Antibody mutations against a helix-turn-helix type 11 domain-containing protein

An isoleucine in a helix, just past a short loop, is the most distinctive residue of this site on the target, a helix-turn-helix type 11 domain-containing protein. The starting binder, an antibody Fv, surrounded it with residues from both chains. Every structure and every effect on binding described here was predicted by computer, and none was measured.

Target sequence: MNIVDYIPVGYQNAVTRKQLCILTGLSDRKVRDLIADARRETPIINQQDSKGYYIPDTGSIIDMCALRRYVKQEEHRLKSIGWSLKAARRAAGDE

Starting heavy and light variable domains: VH: EVKLVESGGGLVKPGGSLKLSCAASGFTISKYFMSWVRQTPEKRLEWVVSISKYDLTLYLDSVKGRFTVSRDNARNILYLQMTSLRSEDTAMYFCARLKFSLYDTPDDKGVWGAGTSVTVSS VL: DVLMTQTPLSLPVSLGDQASISCRSSQTLLDHKGNYALDWFLQKPGQSPKLLIYKASNRESGVPDRFSGSGSGTDFTLKISRVEAEDLGVYYCFQMLYLPATFGGGTKLEIK

The predicted pose of the binder on its target:
Amino acid sequence: MNIVDYIPVGYQNAVTRKQLCILTGLSDRKVRDLIADARRETPIINQQDSKGYYIPDTGSIIDMCALRRYVKQEEHRLKSIGWSLKAARRAAGDE
Amino acid sequence: EVKLVESGGGLVKPGGSLKLSCAASGFTISKYFMSWVRQTPEKRLEWVVSISKYDLTLYLDSVKGRFTVSRDNARNILYLQMTSLRSEDTAMYFCARLKFSLYDTPDDKGVWGAGTSVTVSS
Amino acid sequence: DVLMTQTPLSLPVSLGDQASISCRSSQTLLDHKGNYALDWFLQKPGQSPKLLIYKASNRESGVPDRFSGSGSGTDFTLKISRVEAEDLGVYYCFQMLYLPATFGGGTKLEIK
């Protein structure tokens, strides 16, 4: 099962996790795990506005803006983790 | 109040380079979707490039690889670096804050500068 | 690319007349919120373009109520109920929903 086949292109076509459960016949937990795994290869956006998941349409200016925002948010989280790890490694004597 | 002022235009030979500047006052450019729009001698308007608050850059296909949009947030200036200029790039270049409704971008009134002229001729 | 076709190319009118300008897009401009993402600009002689109408029918701040926009799908109309001398210039429709953003070819409003 490839969950990406059930996730539409374009924000206007977004599907909720409940809809994905219905379409796939899978549990909520399994759908979440499949989405998390699929995100390793494919950008899957959820704007947290109750519209659900979509793959950004590269021809849509709004979708590309949303993708860039998502990238920046994830980069910020990665940097925050890196700073915390650096301090901990210093205290442990690794650095 | 809110104002955009372009500079850096001029006459250049094909293959040459120019860097356009757009000084903004009355608002912070890094919070907005900012654009360059050009008007040809035939009065056609053509969108050229935009930069989002999250540094997404979008280019007209015919200028990809030749033009680079950037901004200096500390000085509140938008730039357009143009290289490998062609005769079809001859236009009045406007800096614009276009009214563009994103879910996290301010939907304030649109603002255009008066433009700066670029002529590409042998 | 989304092609934006304006008609007429030139529109001569007498002061006080109603004017109507058409813009047709090569694909629907319906956005994710149910709005039609079609803007209208006026460029007066010697000036930069100014936004008149956004999302097909909304007047920008400071635009007189004699300007109205309508339309849906791919067909859009700008109307001026009573043309005044200050309305002269070139009118452009514009979409920024799809890459590349595109303008119509313009309609020149001029006095007979």

Antibody residues carry H: for the heavy chain or L: for the light chain, and are numbered sequentially along each. Target residues have no prefix. The isoleucine, Ile61, lay in a nonpolar stretch with Ile62, Met64 and Cys65, followed by the positively charged Arg68, Arg69 and Lys72. Each candidate was built on and compared with the reference, the best design up to that point.

1. With H:F100L and L:L97Y, the candidate was predicted to bind more weakly. In the starting design, H:Phe100 of CDR-H3 rested against Ile61 and Cys65, while L:Leu97 of CDR-L3 touched Ile62 and shared a backbone hydrogen bond with Ile61. The candidate could not be placed reliably on the target, so its contacts offered no explanation. Both mutations were dropped.

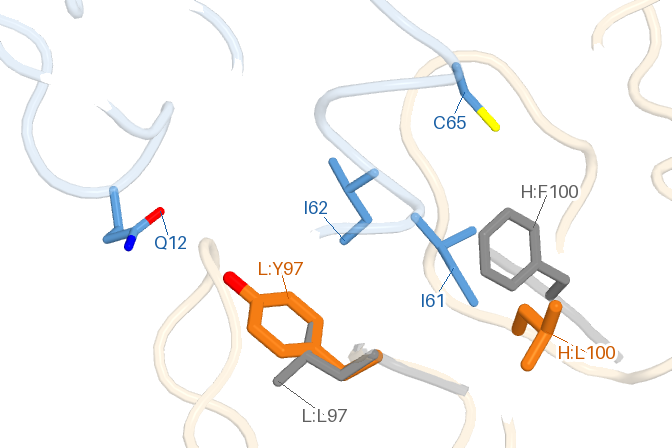
L:L97Y and H:F100L are shown near Gln12, Ile61, Ile62 and Cys65, with old side chains in gray, new ones in orange and target residues in blue. The close-ups each come from a single predicted structure, whose polar contacts are dashed; the text goes by what most predictions agree on, which may be fewer bonds.

2. The combination of L:Y36N, L:L97I and L:L99F underperformed in silico and was set aside. L:Ile97 and L:Phe99 kept the backbone hydrogen bonds to Ile61 and Gly59, but lost the leucines' packing against Ile62 and Ile61, respectively. That loss may have outweighed a new backbone hydrogen bond from H:Tyr54 to Arg68. Neither residue at L:36, in CDR-L1, made a lasting contact.

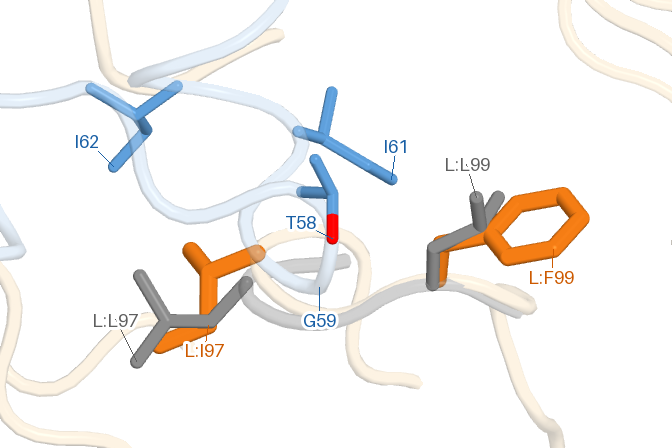
L:L97I and L:L99F are shown with Thr58, Gly59, Ile61 and Ile62.

3. L:K33N together with L:M96L was favored by the calculation, and this candidate became the reference. L:Lys33 in CDR-L1 had made no stable contact, whereas L:Asn33 grazed Lys51. Removing a positive charge near a target lysine may have helped, though the mutations were not tested apart. In CDR-L3, L:Leu96 only brushed Ile61, as the methionine had.

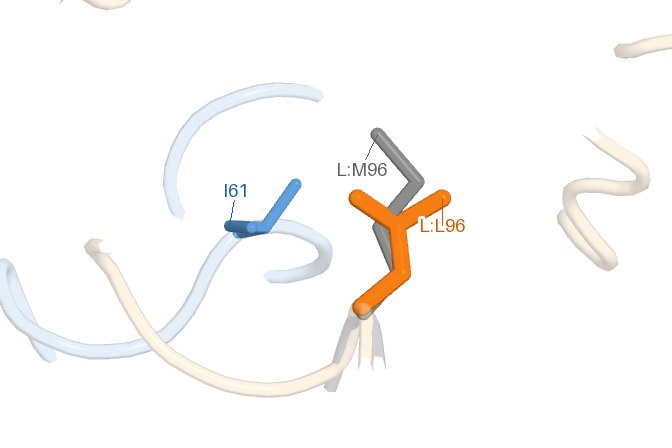
L:M96L is shown beside Ile61.

4. H:Y54F and H:F100N left predicted binding about the same, and neither was kept. In CDR-H2, H:Phe54 lay along Arg68, Arg69 and Lys72 just as the tyrosine had, suggesting that those contacts did not need the hydroxyl. The small, polar H:Asn100 gave up the phenylalanine's contacts with Ile61, Ile62 and Cys65. H:Leu102 newly reached Ile61, which perhaps compensated.

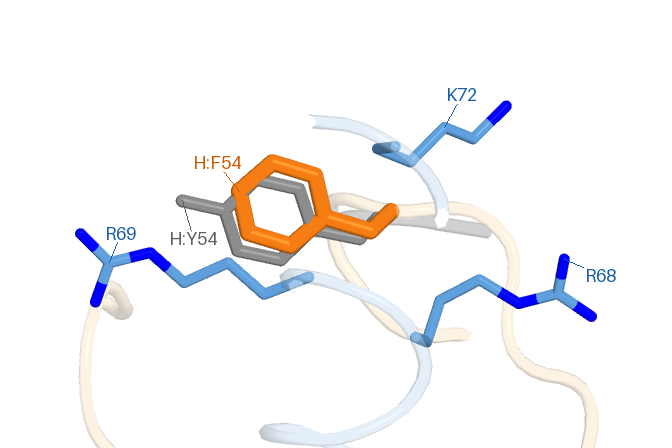
H:Y54F is shown with Arg68, Arg69 and Lys72.

5. The candidate carrying L:N33Y and L:Y98F ranked worse and was discarded. L:Tyr98 in CDR-L3 had sat against Ser60, but L:Phe98 only skimmed Gly59, Ser60 and Ile61. L:Tyr33 traded a faint contact with Lys51 for one with Tyr11. The looser fit at Ser60 may have mattered, even though L:His32 gained a hydrogen bond to Asp63 and L:Leu99 settled against Ile61.

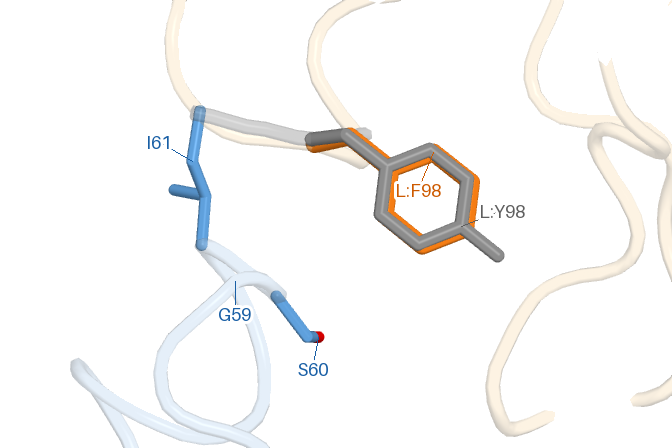
L:Y98F is shown with Gly59, Ser60 and Ile61.

6. After H:L58F and L:L38V, predicted binding was stronger, and both passed into the new reference. H:Leu58 in CDR-H2 had reached only Ile61, while the larger phenylalanine also covered Met64 and Cys65, a plausible match of an aromatic ring to a nonpolar helix face. L:38 in CDR-L1 made no steady contact either way. In the same loop, however, L:His32 gained hydrogen bonds to Gln47 and Asp63 and a backbone hydrogen bond to Tyr11, so the benefit could have come from either chain.

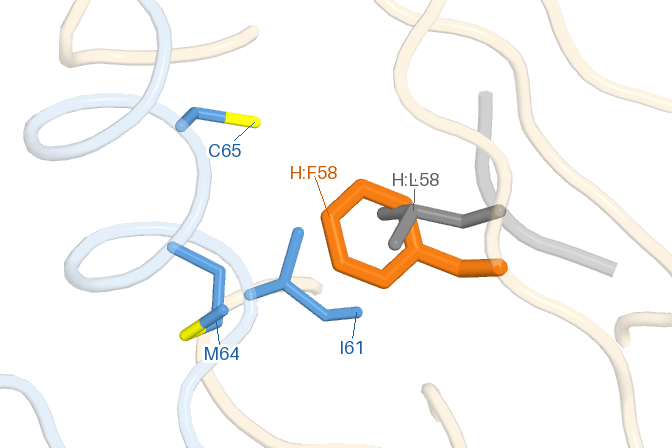
H:L58F is shown with Ile61, Met64 and Cys65.

7. H:Y54W, H:S101R and L:H32F were strongly disfavored by the calculation and went no further. L:Phe32 still leaned on Tyr11 and Ile62 but lost all the histidine's hydrogen bonds. A phenyl ring has no nitrogens to offer Gln47 or Asp63. H:Trp54 stayed with Arg68 and Arg69 but let go of Lys72. H:Arg101 in CDR-H3 merely grazed Ile62, like the serine, while adding positive charge near an already basic helix.

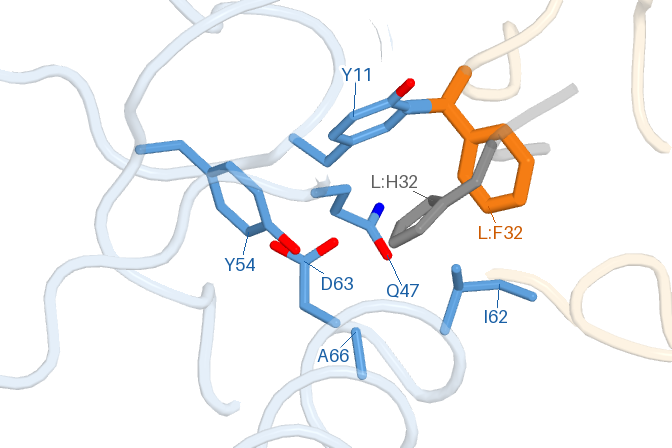
L:H32F is shown with Tyr11, Gln47, Tyr54, Ile62, Asp63 and Ala66.

8. Combining H:F58L, L:Y98I and L:L99S gave weaker predicted binding, so the reference stood. The return to H:Leu58 gave up Met64 and Cys65, and L:Ile98 lost the tyrosine's contact with Ser60. L:Ser99 kept the backbone bond to Gly59 and met Ile61. Elsewhere, H:Tyr54 lost its backbone hydrogen bond to Arg68 and H:Leu102 left Arg69. Replacing the aromatic rings probably left the site less well covered.

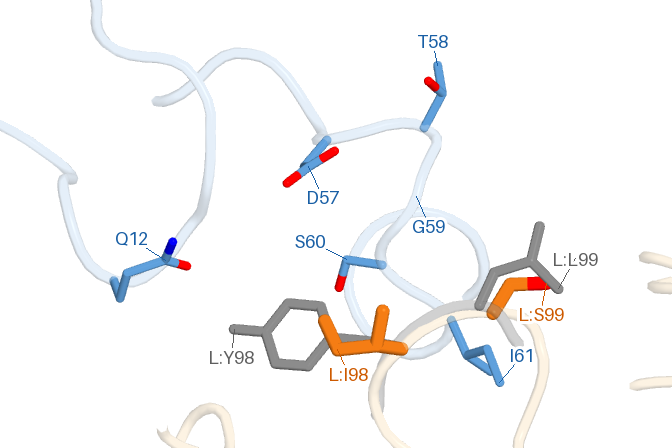
L:Y98I and L:L99S are shown with Gln12 and the stretch from Asp57 to Ile61.

9. With H:Y54W, H:L56A and L:A101N, the candidate ranked far worse and was rejected. In the reference, H:Tyr54 lay along the basic residues, H:Leu56 of CDR-H2 rested on Met64 and Arg68, and L:Ala101 of CDR-L3 just reached Ile61. Alanine offers much less nonpolar surface than leucine, but no dependable model of this complex emerged, and the cause remained open.

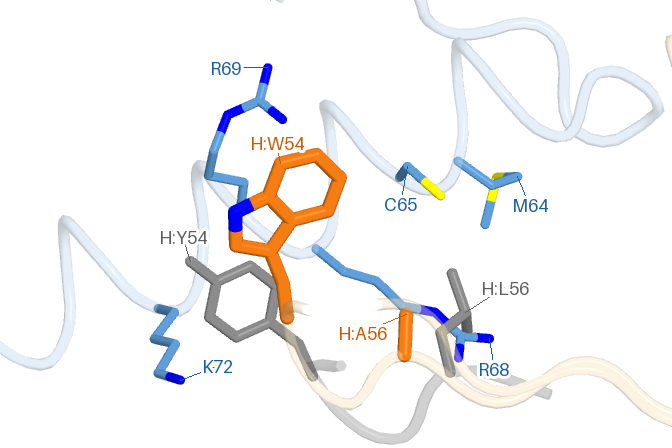
H:Y54W and H:L56A are shown with Met64, Cys65, Arg68, Arg69 and Lys72.

10. The candidate with H:F33M, L:Y36N and L:L97I outperformed the reference in silico and replaced it. The contacts did not explain why. In CDR-H1, H:Met33 touched Ile61 and Cys65 more lightly than the phenylalanine had, and L:Asn36 had no steady partner. L:Ile97 kept the packing against Ile62 and the backbone bond to Ile61, but lost a backbone bond to Ile62. Both light-chain mutations had appeared in candidate 2, so their effect may have depended on the mutations around them.

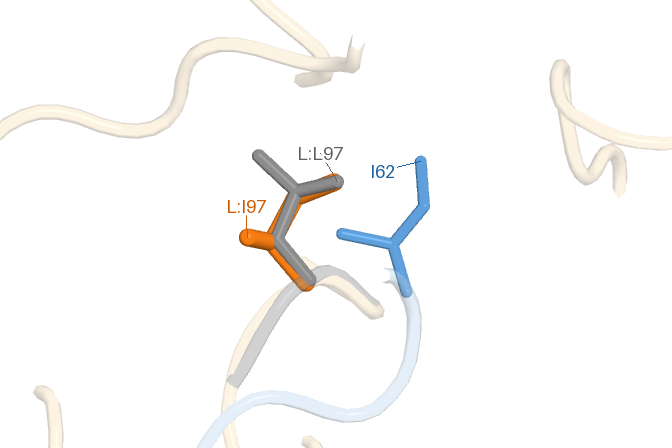
L:L97I is shown beside Ile62.

11. H:K31E and H:K109P made no clear difference to predicted binding and were not retained. These positions, in CDR-H1 and CDR-H3, had no lasting contact with the target before or after, although H:Leu102 slipped away from Arg69. Making the antibody more negative might seem to suit a basic helix, but at these positions it brought no evident gain.

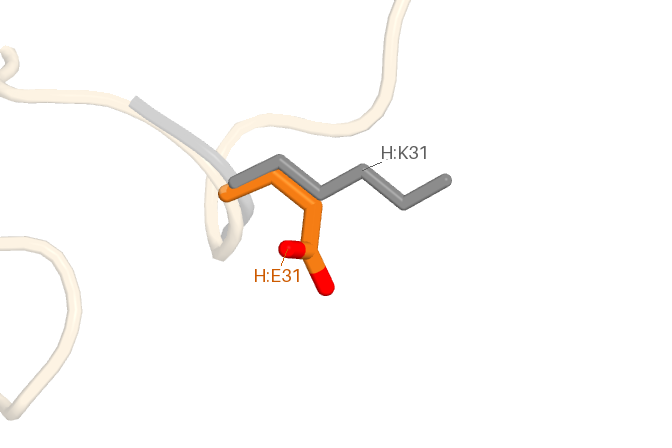
H:K31E is shown with no target residue close enough to be drawn.

12. The pair H:S52K and H:F100L was predicted to bind more weakly, and the reference was unchanged. H:Lys52 in CDR-H2 pressed on Cys65, which the serine had only brushed, while H:Leu100 lost Ile61, Ile62 and Cys65. Nearby, H:Tyr54 left Arg69, H:Leu102 left Ala66 and H:Leu56 shifted from Met64 to Cys65, though H:Tyr103 gained a hydrogen bond to Gln47. Since H:Asn100 had been tolerated in candidate 4, this wider rearrangement may have mattered more than the missing ring.

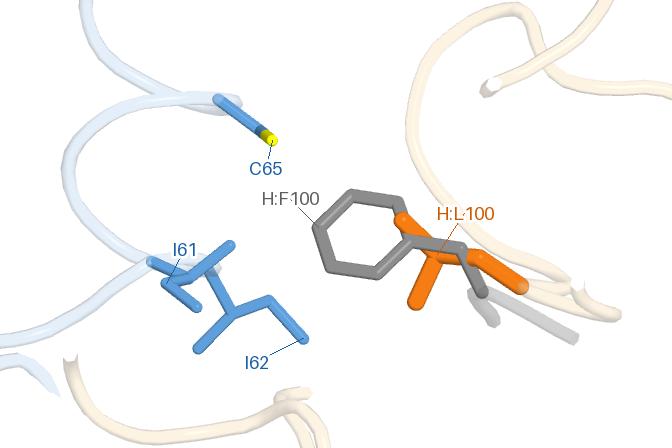
H:F100L is shown with Ile61, Ile62 and Cys65.

13. H:L102G, L:H32Y and L:I97L together underperformed by a wide margin in silico and were dropped. H:Leu102 in CDR-H3 had spanned Ile62, Cys65, Ala66 and Arg69, with a backbone hydrogen bond to Arg69. Glycine, lacking a side chain, kept only a faint touch on Ile62. L:Tyr32 stayed against Tyr11 and Ile62 without the histidine's hydrogen bonds, and L:Leu97 matched the isoleucine's contacts. The losses at H:102 and L:32 were therefore the likelier causes.

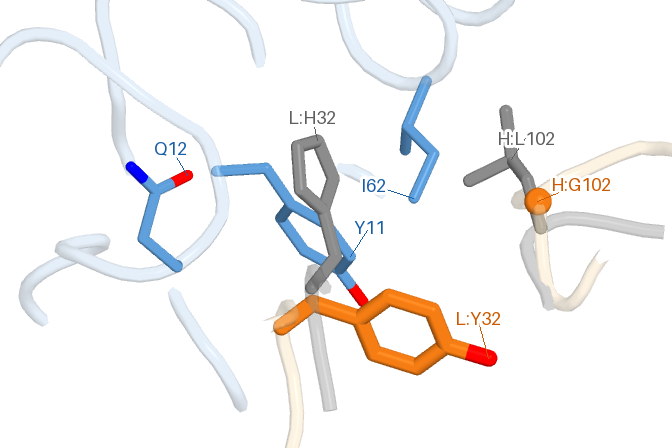
L:H32Y and H:L102G are shown with Tyr11, Gln12 and Ile62, with the old binder laid onto the new pose.

14. For H:Y54L with H:F100Y, predicted binding was weaker, and neither was adopted. H:Leu54 preserved the tyrosine's contacts, although it had no flat ring to lay against the basic side chains. H:Tyr100 held Ile62 but lost Ile61 and Cys65, perhaps because its hydroxyl fitted poorly there. H:Leu102 also withdrew from Ala66 and Arg69, and L:Leu99 from Ile61, suggesting a generally looser fit.

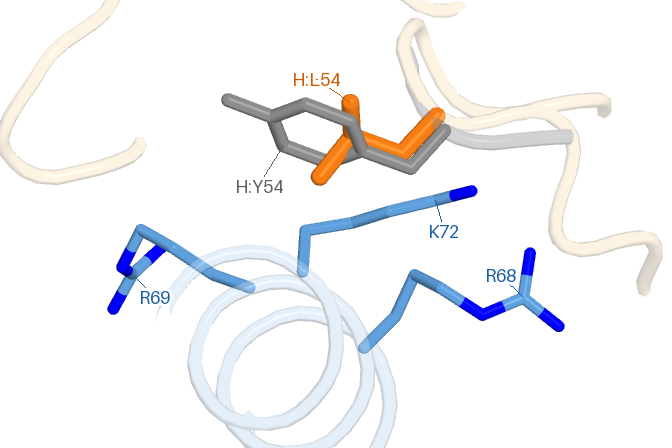
H:Y54L is shown with Arg68, Arg69 and Lys72.

15. A candidate bearing H:Y103F, L:L96I and L:L99Q ranked level with the reference, which was kept. H:Phe103 in CDR-H3 sat more firmly on Cys65 than the tyrosine had, and L:Ile96 remained at the fringe of Ile61. L:Gln99 kept the Gly59 backbone bond and the Ile61 contact, and added packing against Gly59. A polar side chain thus seemed acceptable at L:99.

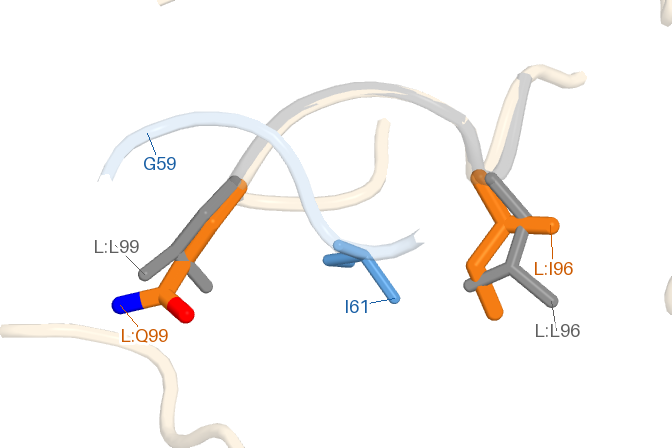
L:L99Q and L:L96I are shown with Gly59 and Ile61.

16. The calculation disfavored H:Y54W combined with L:H32V, and both were discarded. This time H:Trp54 reproduced all the tyrosine's contacts. L:Val32 kept the packing on Tyr11 and Ile62 and the backbone bond to Tyr11, but could not hydrogen-bond to Gln47 or Asp63. L:Tyr98 gained a hydrogen bond to Gln12, while L:Leu99 lost Ile61. The pattern again pointed to the histidine's polar ring, without excluding a cost from tryptophan.

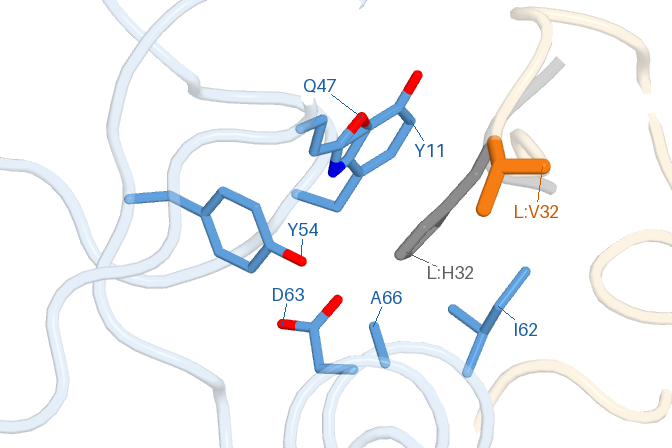
L:H32V is shown with Tyr11, Gln47, Tyr54, Ile62, Asp63 and Ala66.

17. With L:N36Y and L:L99F, predicted binding was essentially unchanged, so the reference stayed. The restored L:Tyr36 found no steady partner. L:Phe99 kept the backbone bond to Gly59 and, unlike in candidate 2, the contact with Ile61. Neither position appeared demanding in this background.

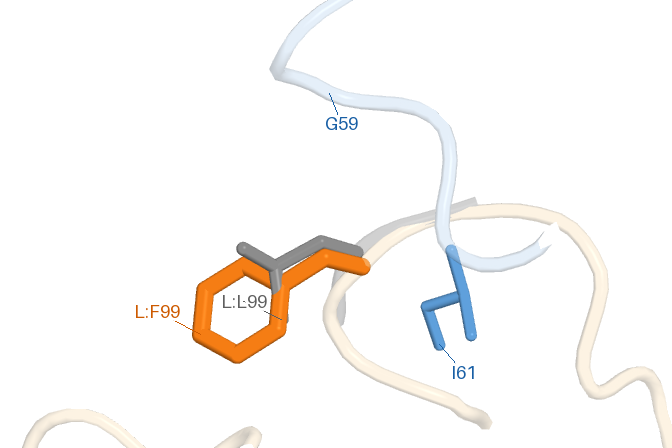
L:L99F is shown with Gly59 and Ile61.

The best design overall was candidate 10, which carried H:F33M, H:L58F, L:K33N, L:Y36N, L:L38V, L:M96L and L:L97I. It was predicted to bind much more tightly than the starting antibody, and its interface was modelled with confidence.

Final sequences: VH: EVKLVESGGGLVKPGGSLKLSCAASGFTISKYMMSWVRQTPEKRLEWVVSISKYDLTFYLDSVKGRFTVSRDNARNILYLQMTSLRSEDTAMYFCARLKFSLYDTPDDKGVWGAGTSVTVSS VL: DVLMTQTPLSLPVSLGDQASISCRSSQTLLDHNGNNAVDWFLQKPGQSPKLLIYKASNRESGVPDRFSGSGSGTDFTLKISRVEAEDLGVYYCFQLIYLPATFGGGTKLEIK

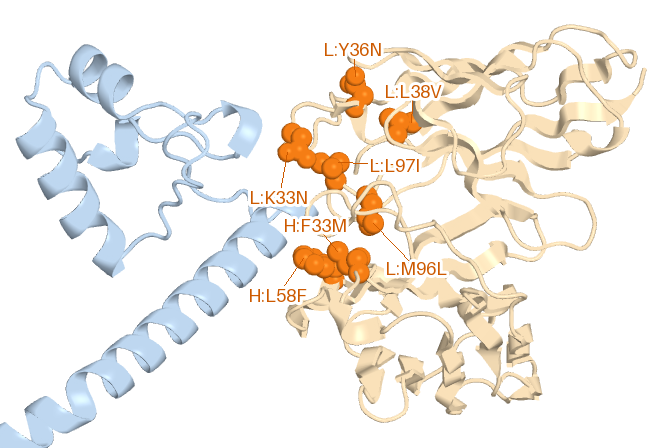
The whole final complex is shown with the target in pale blue, the binder in pale orange and the side chains that differ from the start as orange spheres.

Mutations always came in groups, so the preferences of single positions are inferences. The predictions favored broad nonpolar cover of the helix from Ile61 to Ala66, supplied by phenylalanine at H:58 and leucine at H:56 and H:102. Phenylalanine at H:100 added to that cover, although one candidate did about as well without it. Along Arg68, Arg69 and Lys72, tyrosine or phenylalanine suited H:54.

On the light chain, the predictions favored histidine at L:32, which could both pack against Tyr11 and Ile62 and hydrogen-bond to Gln47 and Asp63. They also favored tyrosine at L:98 against Ser60 and an aliphatic side chain at L:97 against Ile62. Backbone hydrogen bonds tied L:97 to Ile61 and L:99 to Gly59, with L:99 accepting leucine, glutamine or phenylalanine.

The changes to avoid, judging by the computed outcomes, were replacing L:His32 or L:Tyr98, trimming H:56, H:58 or H:102 to smaller side chains, and placing tryptophan at H:54 or leucine or tyrosine at H:100.